# Nanobody mutations at the interface with a DUF1905 protein

The target was a DUF1905 domain-containing protein from *Nocardioides baekrokdamisoli*.

Target sequence: MAPVEWTVCGVVVEWRGPSPYFFLPMSVEDSAELKIEAAGLEYWGQVAVLVELGGATIETALFPQGDRYMVPLRAAVRRAEGLEVGMELTATVRIRYDR

Starting nanobody, numbered sequentially along the chain: EVQLVESGGGLVQTGGSLRLSCTASGSSISDYVMGWYRQVPGTQYELVAGILTDGSTGYEDSVKGRFTISRDNAKNTLYLQMNSLKPEDTGMYYCAGGEYLRTPDSWGQGTQVTVSS

This is the structural model for those sequences.
């Protein structure tokens, strides 16, 4: 019925201090669409997703921030993909219905 | 990787209060979504209260207004203040955290809370 994936193109940002937690922000428009599609699937504001990035598929959950969902990029992913703050990145996001 | 140790459970009468503590080592709790979970033996865990990395909090409906989750980053400690306790609050309480509140990556051993009528 509805689209099951979003192509997210954005700039990697750091949310927090000396132990940085990196994020790829979804656009406001994509976030609004995902929020509608995820109705009934949110768990305390989070949505379980699969993220395709480079050659890897990552199971994670979106973090809400304002009008956007933020794709977390954990340290292991960051090191494996050579990610740095300010880098432009393209990823594919799909809702996980098995959670 | 983070290790979590809960304390502060015990036996209390209906209407009483308890404060649970969860001390973390190995990593800063401010880097994770954190929550307090409870379980009656033989059942699934239930998220009772959660705190996101930006400090925003959420509560299960039956505890809203009675329970307060908080953290002290300097002490690397998560708290649950439980007021106006009821017998249905009885259970094993766990501190846990990770990237997703539904499936935390690290769990403590639990602390028993028993509320007598």
């Amino acid at each position: 019925m509805a689209p099951v994936e979003w192509t997210v193109c954005g700039v990697v940002v750091e949310w927090r201090g000396p132990s940085p937690y990196f994020f790829l922000p979804m656009s406001v428009e994509d976030s609004a669409e995902l929020k509608i599609e995820a109705a009934g699937l949110e768990y305390w504001g989070q949505v379980a997703v699969l993220v395709e990035l480079g050659g890897a598929t990552i199971e994670t959950a979106l973090f809400p921030q304002g009008d956007r969902y933020m794709v977390p990029l954990r340290a292991a992913v960051r090191r494996a993909e050579g990610l740095e703050v300010g880098m432009e990145l393209t990823a594919t996001v799909r809702i996980r219905y098995d959670r | 990787e983070v290790q979590l140790v809960e304390s502060g459970g015990g036996l209390v009468q209906t209407g009483g209060s308890l404060r649970l503590s969860c001390t973390a080592s190995g990593s800063s709790i401010s880097d994770y979504v954190m929550g307090w979970y409870r379980q009656v033996p033989g059942t699934q865990y239930e998220l009772v209260a959660g705190i996101l990395t930006d400090g925003s909090t959420g509560y299960e409906d039956s505890v809203k207004g009675r329970f307060t989750i908080s953290r002290d980053n300097a002490k690397n400690t998560l708290y649950l203040q439980m007021n106006s306790l009821k017998p249905e609050d009885t259970g094993m309480y766990y501190c846990a955290g990770g990237e997703y509140l539904r499936t935390p990556d690290s769990w403590g051993q639990g602390t028993q809370v028993t509320v007598s009528s």

All structures and effects on binding were derived from computational predictions, and none was measured.

## 1. G50N/G58F

For binding to the target, G50N/G58F was predicted to be very harmful relative to the starting design, the initial baseline. Both CDR2 glycines had only grazed target Trp44, and the candidate could not be placed reliably, leaving the responsible mutation unidentified.

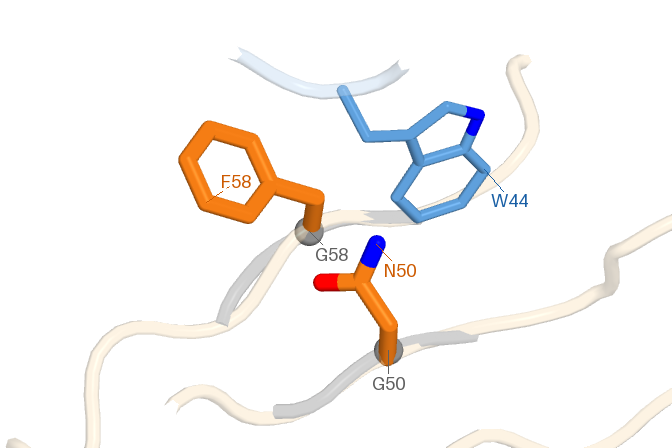
G50N/G58F near target Trp44, overlaid on the baseline pose, with old side chains gray, new ones orange and target residues blue. In every panel, a dashed line is a polar contact in that particular model; a bond that most other predictions lack is treated as absent in the text.

## 2. R102F

R102F was modelled as detrimental to binding. In CDR3, Arg102 had rested against target Tyr43 and Arg99, whereas the phenylalanine candidate had no dependable pose. A rigid ring may substitute poorly for arginine's long, flexible, charged side chain.

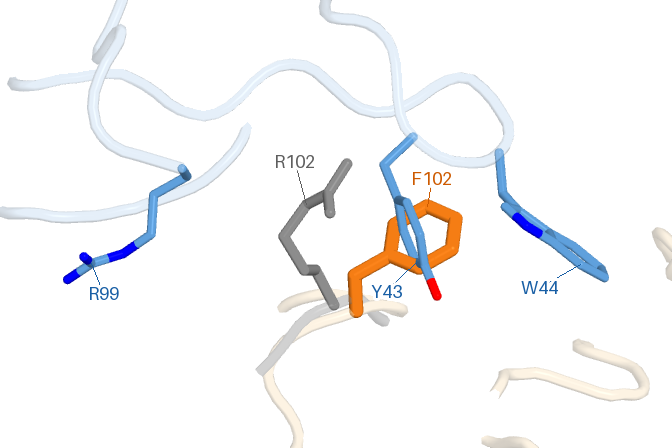
R102F overlaid on the baseline pose, beside target Tyr43, Trp44 and Arg99.

## 3. L52K/E99K

The predicted effect of L52K/E99K on binding was strongly negative. Leu52 in CDR2 had lacked stable contacts, but Glu99 in CDR3 had formed a salt bridge with target Arg74 and hydrogen bonds to Thr60 and, through its backbone, Gln46. Charge reversal beside Arg74 plausibly explained the uncertain pose, although it was not tested alone.

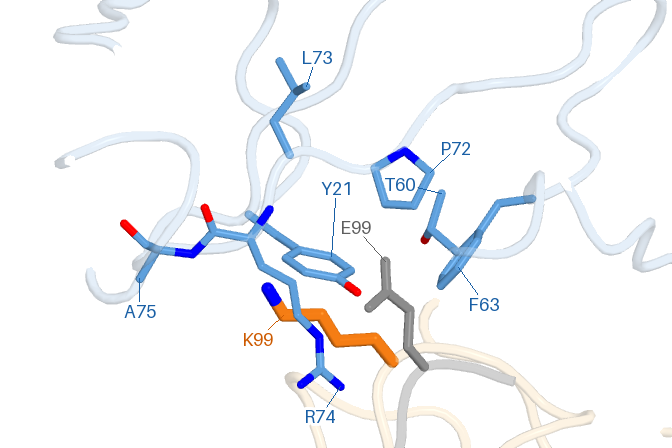
E99K overlaid on the baseline pose, near target Thr60 and Arg74.

## 4. S30Q/R102N

The computed binding outlook for S30Q/R102N was very poor, and no trustworthy complex emerged. Ser30 in CDR1 had made no persistent contact, so shortening Arg102, which had reached target Tyr43 and Arg99, seemed the likelier cause.

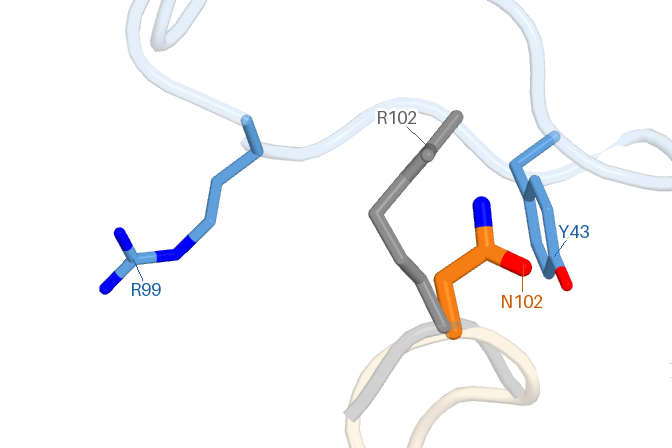
R102N overlaid on the baseline pose, with target Tyr43 and Arg99.

## 5. T53Y/R102V

For target binding, T53Y/R102V was predicted to be harmful. Thr53 in CDR2 had touched target Phe63, but the candidate's placement was too uncertain to assign new contacts. Because Arg102 was also replaced, the result said little about tyrosine itself.

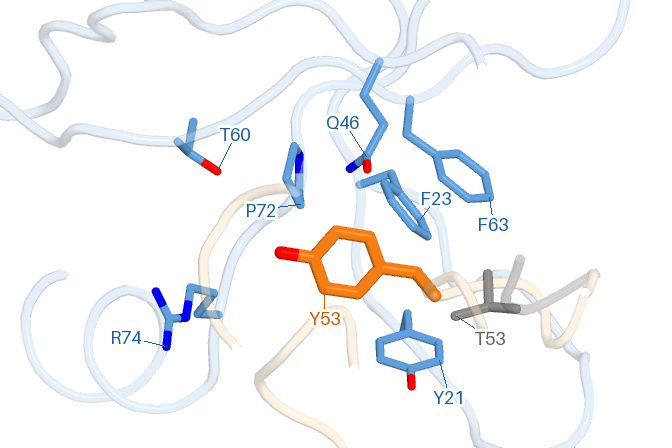
T53Y among target Tyr21, Phe23 and Phe63.

## 6. D54E/Y59G

D54E/Y59G was expected to be detrimental to binding. In CDR2, Asp54 had lain against target Trp15, and Tyr59 had brushed Trp44. These modest contacts did not explain the unresolved pose, though exchanging tyrosine for glycine might have loosened the nanobody's own structure.

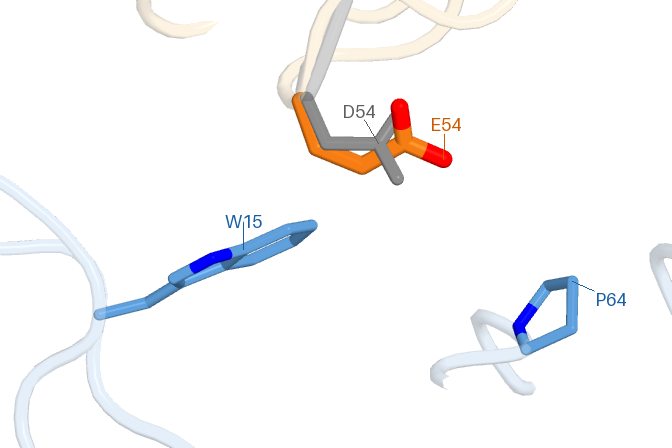
D54E overlaid on the baseline pose, near target Trp15 and Pro64.

## 7. G98Q

The modelled effect of G98Q on binding was strongly negative. Gly98 in CDR3 had made only marginal contact with target Arg74, yet the candidate lacked a credible pose. Glutamine may have crowded the interface or altered the backbone that positions neighbouring Glu99.

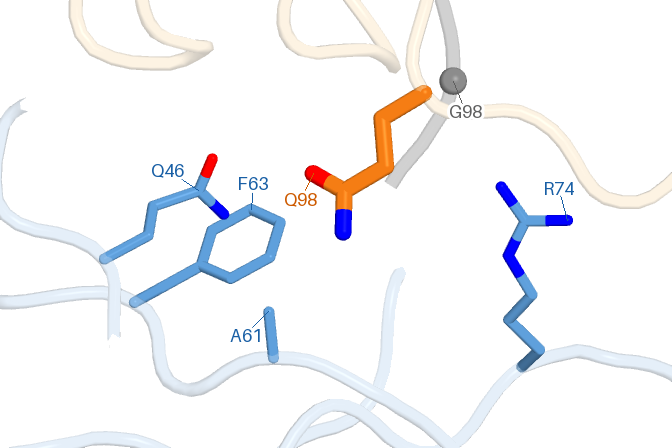
G98Q overlaid on the baseline pose, near target Gln46, Ala61, Phe63 and Arg74.

## 8. D31G/G50K/T53I

The predicted binding outlook for D31G/G50K/T53I was positive, and this candidate replaced the starting design as the baseline. Lys50 lay along target Trp44 and hydrogen-bonded to its backbone. Ile53 reached target Tyr21 and Phe23 as well as Phe63, an aromatic patch suited to a hydrophobic side chain. Gly31 in CDR1, like the aspartate before it, contributed little contact. Elsewhere, binder Leu101 settled against target Gln46, while binder Val33 left Phe63. The mutations' individual contributions were not resolved.

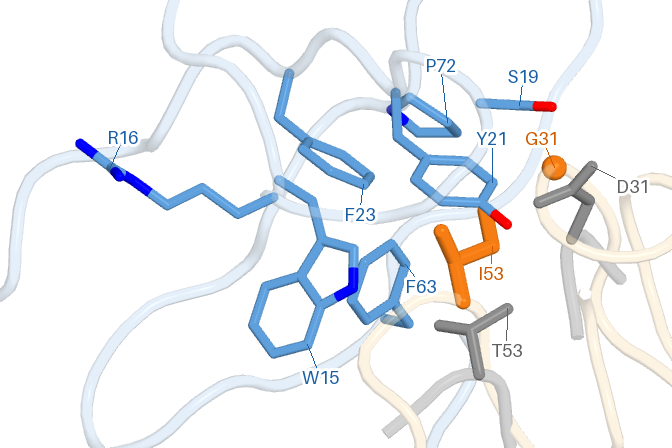
T53I and D31G, with target Ser19, Tyr21, Phe23 and Phe63.

## 9. I53T

For binding to the target, the reversion I53T was predicted to be very harmful. With the smaller, polar threonine, no reliable pose remained. This isolated Ile53 as important to the baseline, probably because it covered the rings of target Tyr21, Phe23 and Phe63.

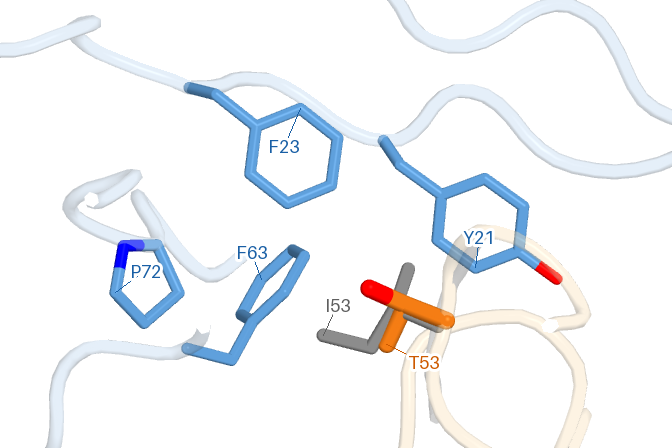
I53T overlaid on the baseline pose, facing target Tyr21, Phe23 and Phe63.

## 10. S30F/G31D

S30F/G31D was modelled as beneficial to binding and was carried forward. Both CDR1 positions had only skimmed the target. Phe30 now lay against target Pro18, a common pairing of aromatic and proline rings, and the restored Asp31 hydrogen-bonded to Ser19 in the same loop. Either contact could have supplied the gain.

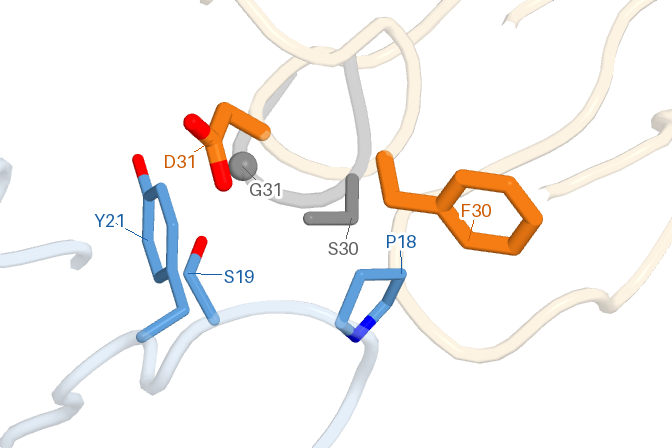
S30F and G31D beside target Pro18, Ser19 and Tyr21.

## 11. L52F

The computed effect of L52F on binding was positive, and the mutation joined the baseline. Leu52 had by now come to touch target Phe63, and phenylalanine extended this contact to Gln46 and Pro64. The broader surface apparently outweighed the loss of the hydrogen bond from binder Lys50 to the target's Trp44 backbone.

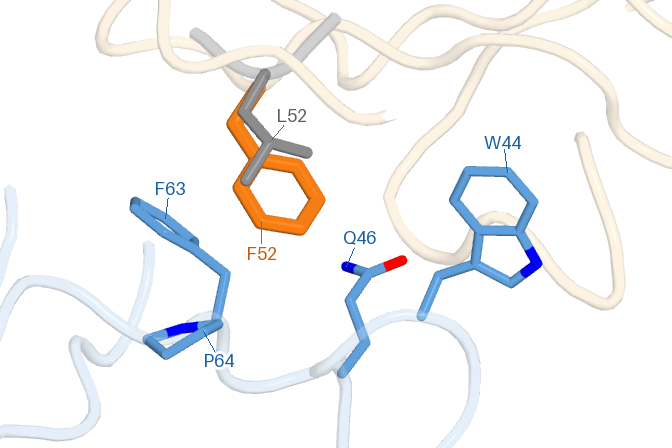
L52F among target Trp44, Gln46, Phe63 and Pro64.

## 12. F52L/Y100F

The predicted binding outlook for F52L/Y100F was strongly negative. Leu52 retained only target Phe63. In CDR3, Phe100 kept target Ala48 and Ala61 and gained Thr60, but lost tyrosine's contacts with Tyr43 and Gln46. Binder Lys50 and Arg102 gained hydrogen bonds to the target backbone, while Asp54 lost one to target Gln65. Removing the tyrosine hydroxyl may have shifted the ring unfavourably, but the reversion at 52 confounded that reading.

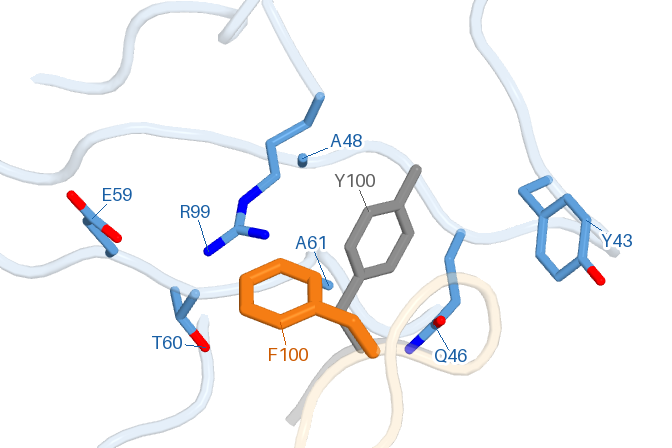
Y100F with target Tyr43, Gln46, Ala48, Thr60 and Ala61.

## 13. D31E/R102T

For target binding, D31E/R102T was expected to be very harmful, and the candidate's orientation was uncertain. In the baseline, Asp31 only grazed target Ser19 and Tyr21, while Arg102 leaned on Tyr43. The result matched earlier losses on replacing Arg102, without excluding a cost from the longer glutamate.

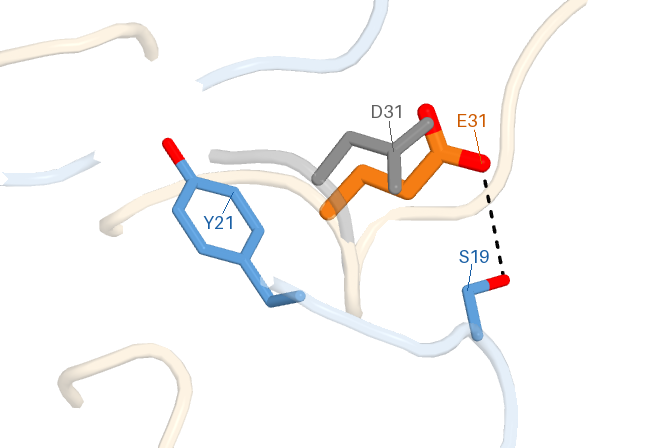
D31E near target Ser19 and Tyr21.

## 14. F52Y/D54Y

F52Y/D54Y was predicted to be beneficial to binding and became the baseline. Tyr52 preserved the phenylalanine's contacts and added a hydrogen bond to the backbone of target Trp44. Asp54 had touched target Trp15 and hydrogen-bonded to Gln65; Tyr54 spread across Trp15, Phe23, Phe63 and Gln65 and hydrogen-bonded to the Pro64 backbone. Binder Val33 and Ile53 also regained contact with Phe63. Tyrosine seemed to suit both sites by pairing a ring with a hydrogen-bonding group, though neither mutation was tested separately.

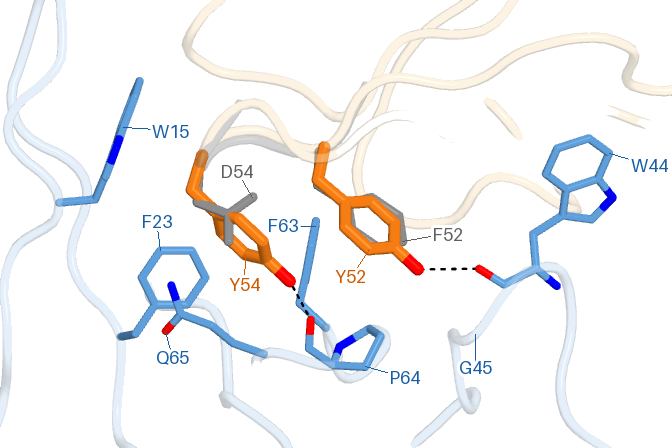
F52Y and D54Y with target Trp15, Phe23, Trp44, Phe63, Pro64 and Gln65.

## 15. D31L/G58V/E99N

The modelled effect of D31L/G58V/E99N on binding was strongly negative, with no convincing pose. Leucine could not reproduce Asp31's hydrogen bond to target Ser19, valine added bulk near target Trp44, and neutral asparagine could not replace Glu99's salt bridge with target Arg74. Any of these might have contributed.

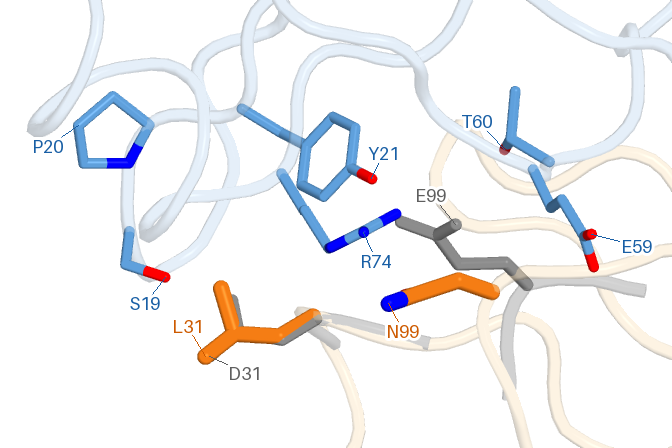
E99N and D31L overlaid on the baseline pose, near target Ser19, Thr60 and Arg74.

## 16. Y54W/L101V/R102S

The computed binding outlook for Y54W/L101V/R102S was very poor. The binder's Trp54 covered the same target residues as tyrosine but lost the hydrogen bond to Pro64. Val101 kept leucine's contact with target Tyr43 and its backbone hydrogen bond to Gln46, but no longer nestled against Gln46. Ser102 still touched Tyr43, whereas framework Leu47 no longer did. Binder Asp105 gained a salt bridge with target Arg74, apparently too little to offset these losses.

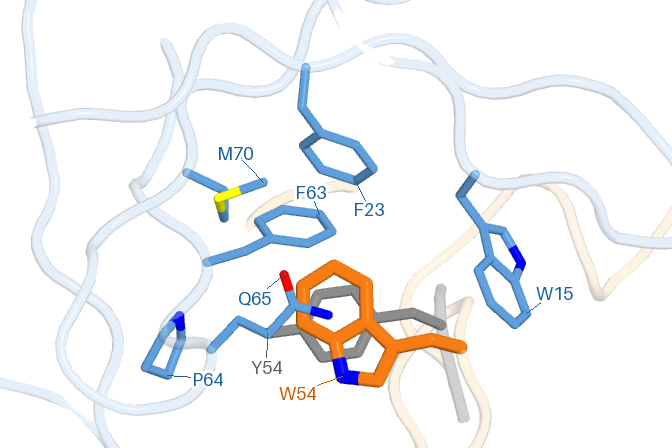
Y54W among target Trp15, Phe23, Phe63, Pro64 and Gln65.

## The resulting design and the target's preferences

Candidate 14 was the best overall, with a confidently modelled interface and much better predicted binding than the start. It carried S30F/G50K/L52Y/T53I/D54Y.

Final sequence: EVQLVESGGGLVQTGGSLRLSCTASGSSIFDYVMGWYRQVPGTQYELVAKIYIYGSTGYEDSVKGRFTISRDNAKNTLYLQMNSLKPEDTGMYYCAGGEYLRTPDSWGQGTQVTVSS

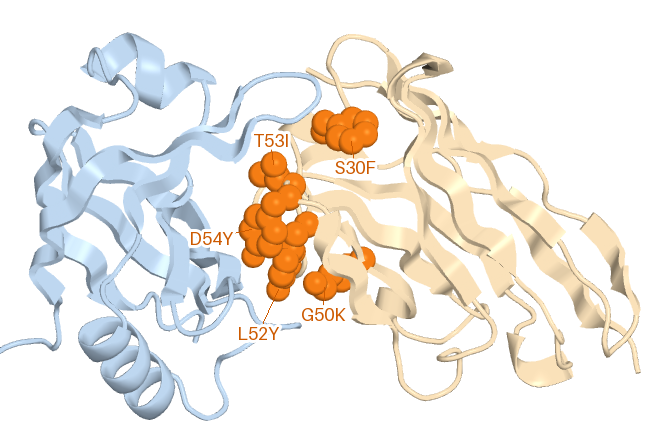
The final complex, with the target pale blue, the binder pale orange and side chains differing from the start as orange spheres.

The predictions favoured covering the target's aromatic strand surface (Trp15, Tyr21, Phe23 and Phe63) with CDR2. Hydrophobic isoleucine at binder position 53 and an aromatic ring at 52 had direct support from single mutations. Tyrosines at 52 and 54, which also hydrogen-bonded to the target backbone, were supported as a pair. Lys50 against target Trp44, and Phe30 and Asp31 against target Pro18 and Ser19, were likewise supported only in combinations.

In CDR3, the predictions favoured the original residues: acidic Glu99 opposite target Arg74, Tyr100 and Leu101 against target Tyr43 and Gln46, and the long Arg102 beside Tyr43. They argued against threonine at 53, glutamine in place of Gly98, and replacing Arg102, which accompanied a loss every time. Removing the charge at 99 or enlarging Gly58 also appeared unfavourable, although both were seen only alongside other mutations.